Researcher: The target is a head-tail connector protein from Beijerinckiaceae, possibly just one domain of it. Where does our nanobody sit?

Modeller: On a largely hydrophobic helical surface and the C-terminal tail beside it. All structures and binding effects here come from computation, not measurement.

Researcher: These are the sequences, numbered sequentially rather than by an antibody scheme.

Target: MTDYIDLADLKAHLNIIGNDDDELLNSKISAASEWIDTWILPLDPLLPVPNPLREAVRKLAADFYEHRESSNNEATIETQFDVFILLLPYREFEF

Starting nanobody: QVQLQESGGGLVQAGGSLRLSCAKSGRNFRILEMGWFRQAPGKEREFVAAIIWPVGIPNYADSVKGRFTILRDKGMNTAYLQMNSLEPEDTAVYYCAAEAFDEETGGLGDFWGQGTQVTVSS

Here is the predicted structure of the unmutated complex.
């Protein structure tokens, strides 16, 4: 499993100082990274994760965390739309 | 349901111009990308032009670059393909296509217009 951002990155994004939710935050990063992988073409494993994809994971994981009372990792529709915009360069426009 | 309403095709002499329109209707879908493909008789369908809807960044096939311009009007949910300096080789059925986000399911849908004949006479 490839995590697109690390824990420190997500904590900075959420302005979280303490460590109480570290394990939960890591699980949300993993869930977001796996979800994004289902929508994009395979990345070159020899290159760093592109910044738009890092932002997509950041947004999605943050949304998963903020709505963690849900029994699944379900992002808001607005967040999903914003994430898809970031994914467009990594998908083929093919009909 | 989403529908793509196309207009603007027809017959034109070489060197002339045409403007195609494609308007999206329907609820629960937000456009992510919209564009055109074309298919001449006996040939495979080929990409012509597309525009990334939220940001307005266009992309063109090499064969039309410099002659065709794709534009969008977000308020009208309409894309336009301005085709200048038309050549007989541009003769084809032009299909509008869109990829849209389904607000109800959170997934993506692909949509096609009915096709519009463009004929360029010498």
């Amino acid at each position: 499993m490839t995590d697109y951002i690390d824990l420190a990155d997500l904590k900075a994004h959420l302005n979280i100082i303490g460590n109480d939710d570290d394990e939960l935050l890591n699980s949300k990063i993993s869930a977001a990274s796996e979800w994004i992988d289902t929508w994009i073409l395979p990345l070159d494993p020899l290159l760093p994760v592109p910044n738009p994809l890092r932002e997509a994971v950041r947004k999605l994981a943050a949304d998963f965390y903020e709505h963690r009372e849900s029994s699944n990792n379900e992002a808001t529709i607005e967040t999903q739309f914003d994430v898809f915009i970031l994914l467009l360069p990594y998908r083929e426009f093919e009909f | 349901q989403v529908q793509l309403q196309e207009s603007g095709g027809g017959l034109v002499q070489a060197g002339g111009s045409l403007r195609l329109s494609c308007a999206k209707s329907g609820r629960n879908f937000r456009i992510l990308e919209m564009g055109w493909f074309r298919q001449a008789p006996g040939k495979e369908r080929e990409f012509v032009a597309a525009i990334i809807w939220p940001v307005g960044i266009p992309n063109y096939a090499d064969s039309v670059k410099g002659r065709f311009t794709i534009l969008r009007d977000k308020g009208m949910n309409t894309a336009y393909l301005q085709m200048n300096s038309l050549e007989p080789e541009d003769t084809a059925v032009y299909y509008c296509a869109a990829e849209a986000f389904d607000e109800e399911t959170g997934g993506l849908g692909d949509f096609w217009g009915q096709g519009t004949q463009v004929t360029v006479s010498s």

Mutations are always in the binder. In the opening round, do R30K, E103H and D110S leave it binding better or worse?

Modeller: Worse, by prediction. In the starting design, CDR1's R30 forms a salt bridge with target E78 and rests on F81, while CDR3's E103 grazes target I77 and D110 lies against F95. The variant has no reliable pose, so the cause is unclear.

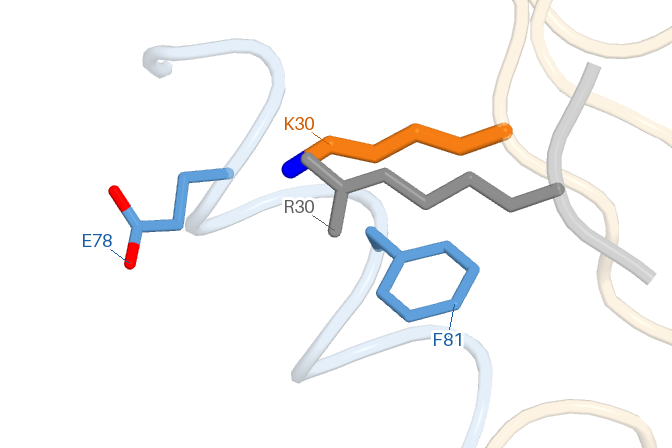
R30K near target E78 and F81, with the old side chain gray, the new one orange and target residues blue. In every panel, a dashed line is a polar contact in that particular model; only those that persist from model to model count as bonds in the text.

Researcher: Does a variant with L32K, E33R and G106F gain or lose affinity?

Modeller: It loses predicted affinity and cannot be placed confidently. In CDR1, L32 normally covers target F81 and L88, and E33 meets F93; CDR3's G106 only skims the helix. Positive charges may suit those oily surfaces poorly.

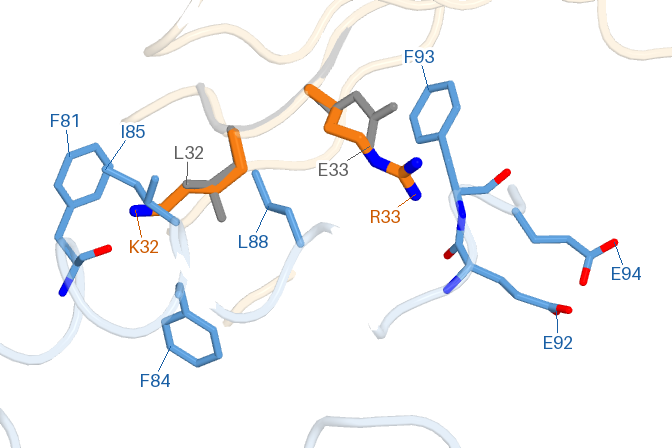
E33R and L32K, overlaid on the earlier pose, near target F81, L88 and F93.

Researcher: Do A97S, G106K and L108F, all in CDR3, make the binder less effective?

Modeller: Yes, less effective in the model, with an uncertain pose. The original A97 touches target F95, and L108 nestles against W39 and F84. Larger side chains at 106 and 108 might crowd the helix.

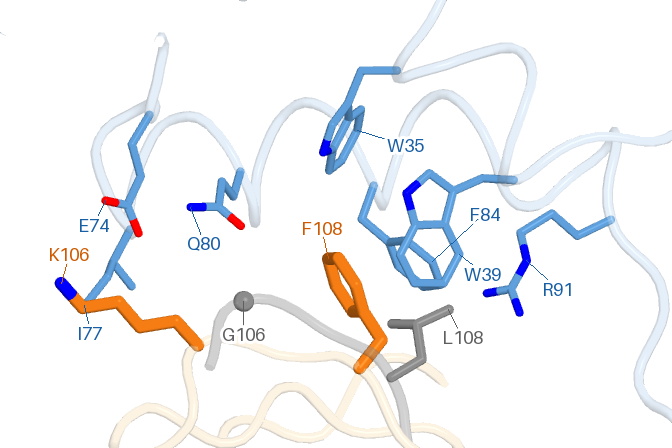
L108F and G106K near target W39, Q80 and F84.

Researcher: Are P54T, V55G and D110N likely to make it stickier?

Modeller: Yes, predicted to be far stickier, and this becomes the current lead. In CDR2, T54 touches target I85 less than proline did, and position 55 has no steady contact either way. N110 keeps the contact with F95. Contacts don't explain the gain, though shedding a negative charge near target E94 may help.

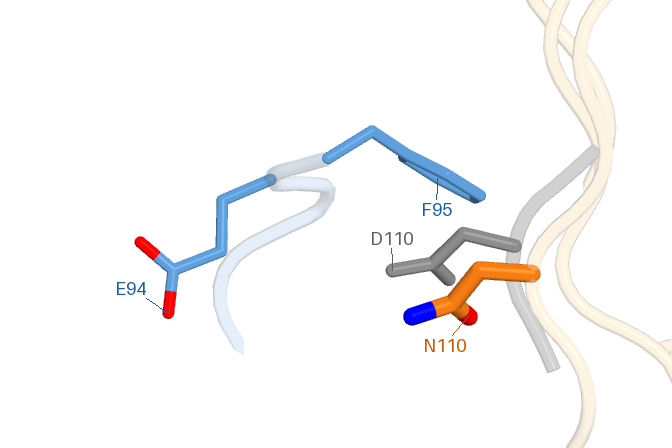
D110N near target E94 and F95.

Researcher: Suppose I say A98P, G106F and L108F would impair recognition. True?

Modeller: True, predicted recognition is severely impaired, and no dependable pose emerges. The lead's A98 only brushes target F93 and F95. Proline could distort the base of CDR3, or the added rings could crowd target F84.

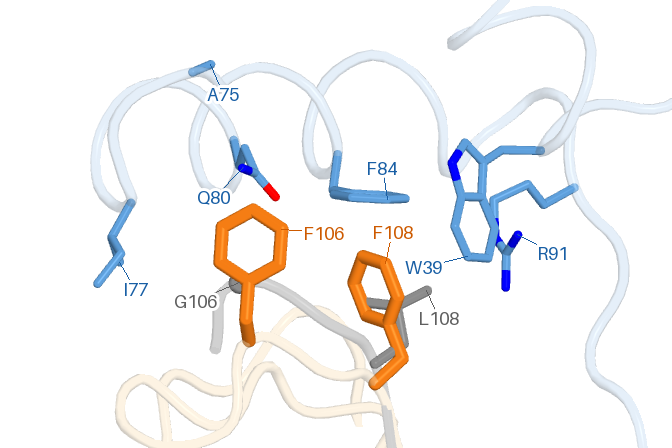
L108F and G106F near target W39, I77 and F84.

Researcher: With D102S, L108P and N110D, is binding tightened or loosened?

Modeller: Loosened, the prediction suggests. CDR3's position 102 stays clear of the target, and P108 keeps leucine's contacts with W39 and F84. But D110 leaves target F95 and grazes E94, a like charge, while framework F47 loses target F93. That fits a preference for neutrality at 110, without proving it.

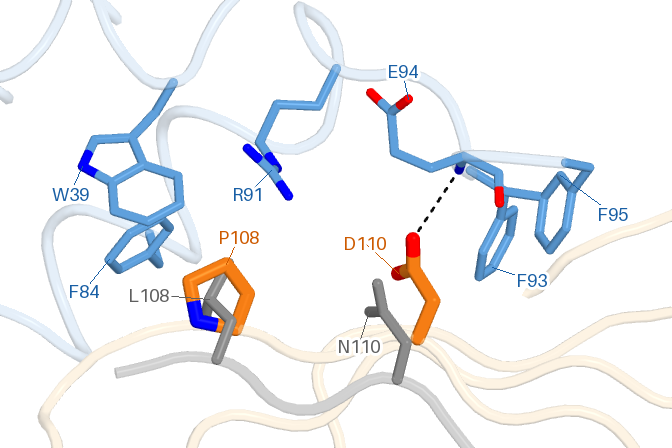
L108P and N110D near target W39, F84, E94 and F95.

Researcher: Do L32I, L108M and F111L bind better or worse than the current lead?

Modeller: Far worse, as modelled, with no trustworthy pose. The lead's L32 spans target F81, I85 and L88, L108 meets W39 and F84, and CDR3's F111 brushes F95. All stay hydrophobic, so shape may matter as much as greasiness.

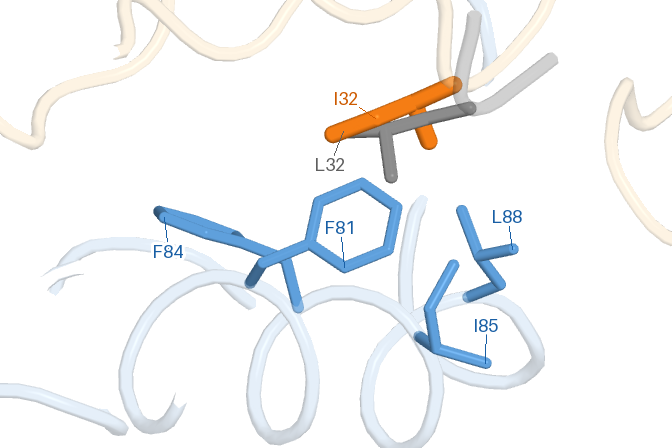
L32I near target F81, F84, I85 and L88.

Researcher: Does the E103M and L108P variant gain or lose affinity?

Modeller: It gains predicted affinity and becomes the current lead. Where glutamate barely reached target I77, M103 lies across I77, E78 and F81, plausibly because an uncharged, flexible chain suits that oily patch beside an acid. P108 retains target W39 and F84. Binder T54 settles onto I85, while F101 gives up I77.

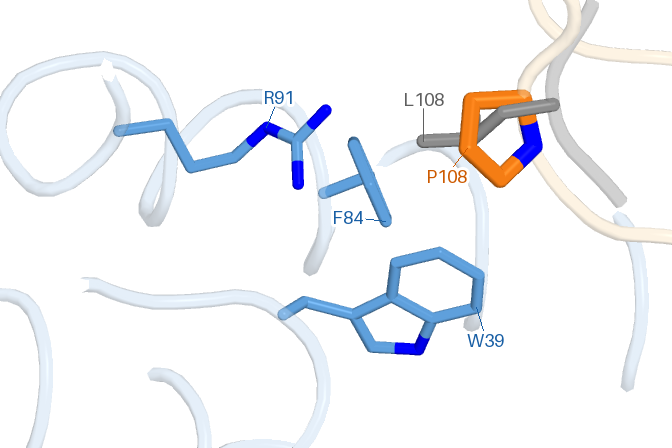
L108P near target W39, F84 and R91.

Researcher: Do R30E, I52R and P58T render it less effective?

Modeller: Yes, less effective by prediction. E30 still touches target F81, but the salt bridge to E78 is gone, leaving like charges that may repel. Binder M103 also loses E78. In CDR2, R52 only grazes target L88, which isoleucine packed against, and position 58 remains out of contact.

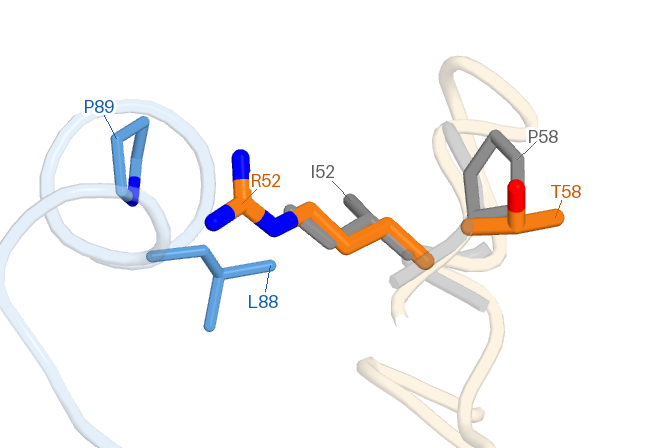
I52R and P58T, with target L88 and P89.

Researcher: Would E33T, I52R and I57A make it stickier?

Modeller: No, it is expected to be less sticky. Yet R52 hydrogen-bonds to the target backbone at L88 and R91, and T33 adds F95 to its F93 contact; CDR2's position 57 stays unengaged. Binder F37, F47 and A97 all lose target F93, so the new contacts may not repay that rearrangement.

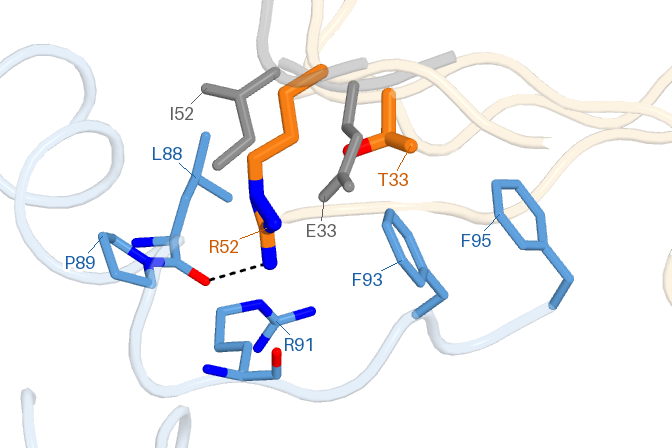
I52R and E33T near target L88, R91, F93 and F95.

Researcher: L32G and D102N would impair recognition. True?

Modeller: True, modelled recognition is impaired. L32 fills the space among target F81, F84 and L88, whereas glycine hardly touches the helix, probably leaving a hollow. Position 102 skims target I77 either way.

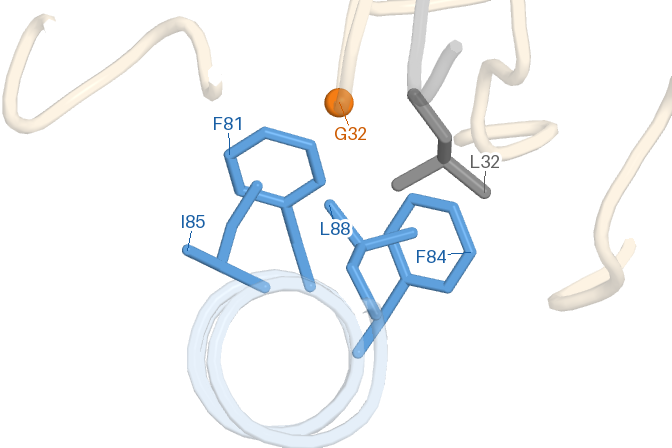
L32G near target F81, F84, I85 and L88.

Researcher: Do I52R, N59L and N110S tighten or loosen binding?

Modeller: Seemingly neither, in the prediction, so the lead stands. R52 bonds to the target backbone at L88 and R91, CDR2's L59 gains F93, and S110 keeps F95. Binder L32 loses target F81 and L88, however, which may cancel the gains.

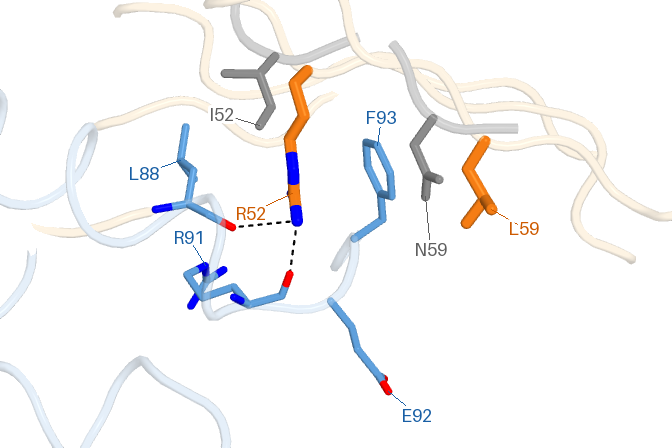
I52R and N59L near target L88, R91 and F93.

Researcher: Do E33T and N110S leave binding better or worse?

Modeller: Neither; computed binding is about equal, and the lead stays. T33 adds target F95, and S110 adds a hydrogen bond to E94's backbone. Target F93 trades binder F37, F47 and A97 for I52 and N59, apparently an even exchange.

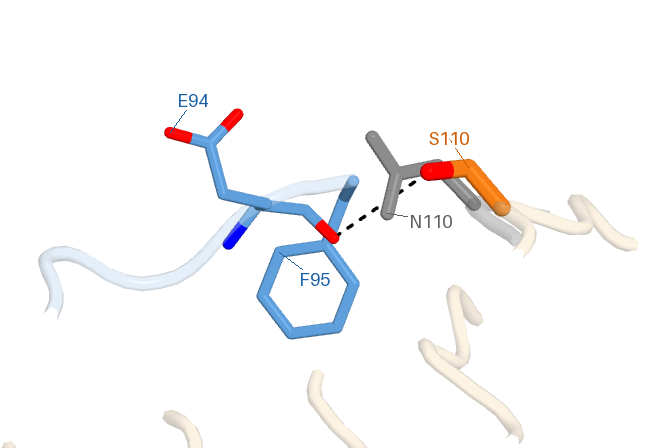
N110S near target E94 and F95.

Researcher: Is affinity gained or lost with E33M, A97H and P108V?

Modeller: Much predicted affinity is lost. M33 keeps target F93, but H97 loses alanine's contacts with F93 and F95, and binder N110 slips off F95. V108 keeps target F84 but not W39. Histidine may be too bulky where the tail rests.

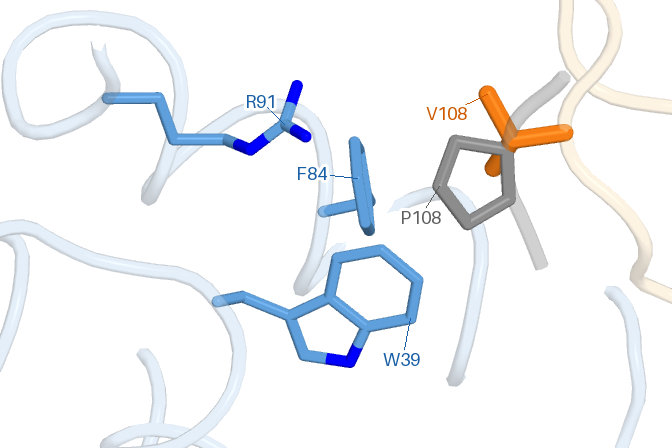
P108V near target W39, F84 and R91.

Researcher: Do G35L and E99H make the binder less effective?

Modeller: Yes, far less effective in the model, with no convincing pose. In the lead, CDR1's G35 lies just by target F93, and CDR3's E99 forms a salt bridge with R91. Leucine may take the ring's space, and histidine removes the negative charge.

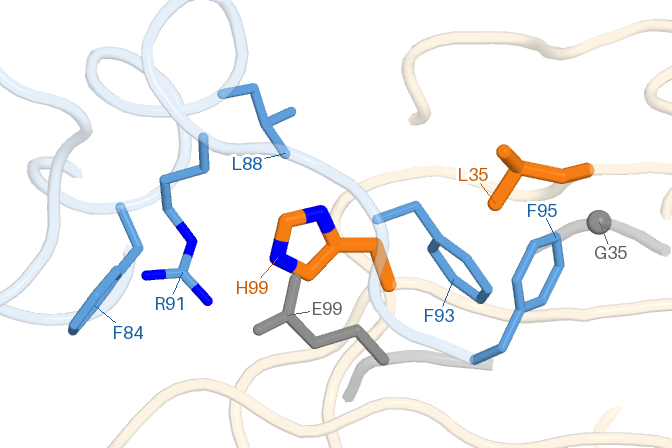
E99H and G35L near target R91, F93 and F95.

Researcher: Are I52R, E104R and T105K likely to make it stickier?

Modeller: Yes, predicted stickier, and this becomes the current lead. R52 keeps target L88, adds F93 and hydrogen-bonds to the backbone at L88 and R91. Binder E33 gains F95 and a bond to E94's backbone, while F37, F47 and A97 release F93. CDR3's 104 and 105 still only brush target I77, but their positive charge may suit this acidic target. Given its mixed history, R52 cannot take sole credit.

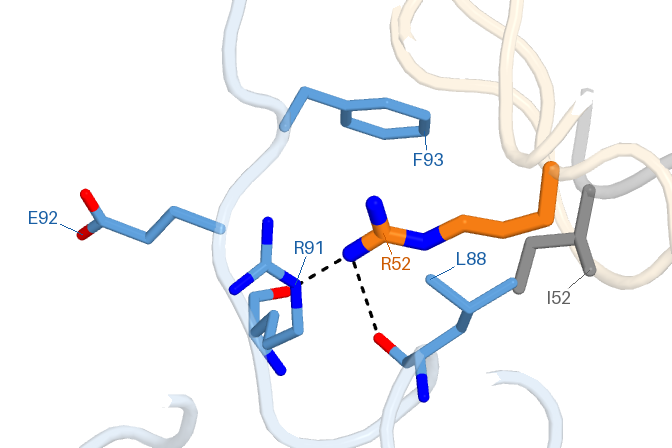
I52R near target L88, R91 and F93.

Researcher: E33D, M34L and F101L would impair recognition. True?

Modeller: True, and greatly so by prediction. The shorter D33 loses the bond to target E94's backbone, while CDR1's position 34 still just brushes F95. CDR3's L101 keeps the ring's contacts with target Q80, F81 and F84 and adds I77, but binder M103 loses E78 and F81, and L32 loses L88. The ring may support its neighbours' packing.

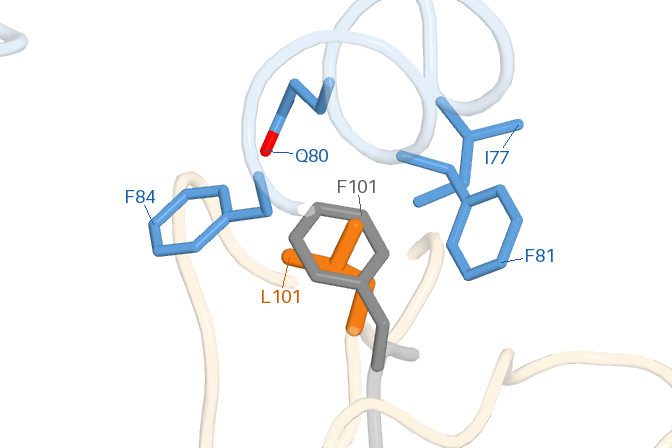
F101L near target I77, Q80, F81 and F84.

Researcher: Which design is best overall, and what does this target want?

Modeller: The one carrying R52, T54, G55, M103, R104, K105, P108 and N110. It is predicted to bind far better than the start, with a confident interface.

Final nanobody: QVQLQESGGGLVQAGGSLRLSCAKSGRNFRILEMGWFRQAPGKEREFVAAIRWTGGIPNYADSVKGRFTILRDKGMNTAYLQMNSLEPEDTAVYYCAAEAFDMRKGGPGNFWGQGTQVTVSS

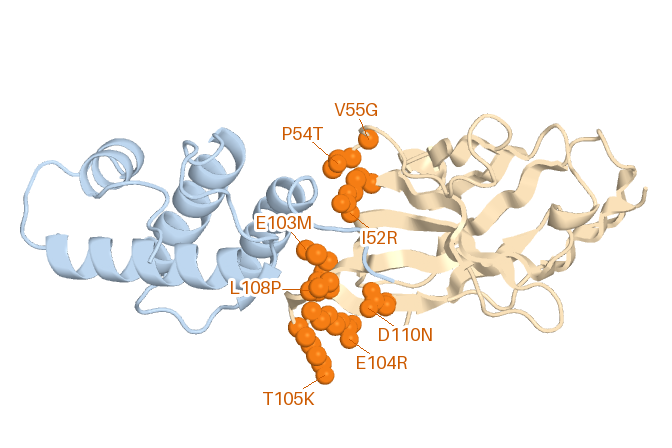
The final complex, target pale blue and binder pale orange, with side chains that differ from the start as orange spheres.

The predictions favor hydrophobic cover for the target's helical surface: binder L32, F101 and M103 around F81, and leucine or proline at 108 against W39 and F84. They favor keeping the salt bridges from binder R30 to target E78 and from binder E99 to target R91.

Along the tail, they favor small residues at binder 35 and 97, leaving room for target F93 and F95, with framework F37 and W112 against F95 and a neutral, polar residue at 110. Binder R52 and E33 can grip the tail's backbone, though the benefit depends on context.

They disfavor acids at binder 30 or 110, bulk at 35, 97 or 106, and replacing L32 or F101. Since mutations always came in groups, each preference remains an inference.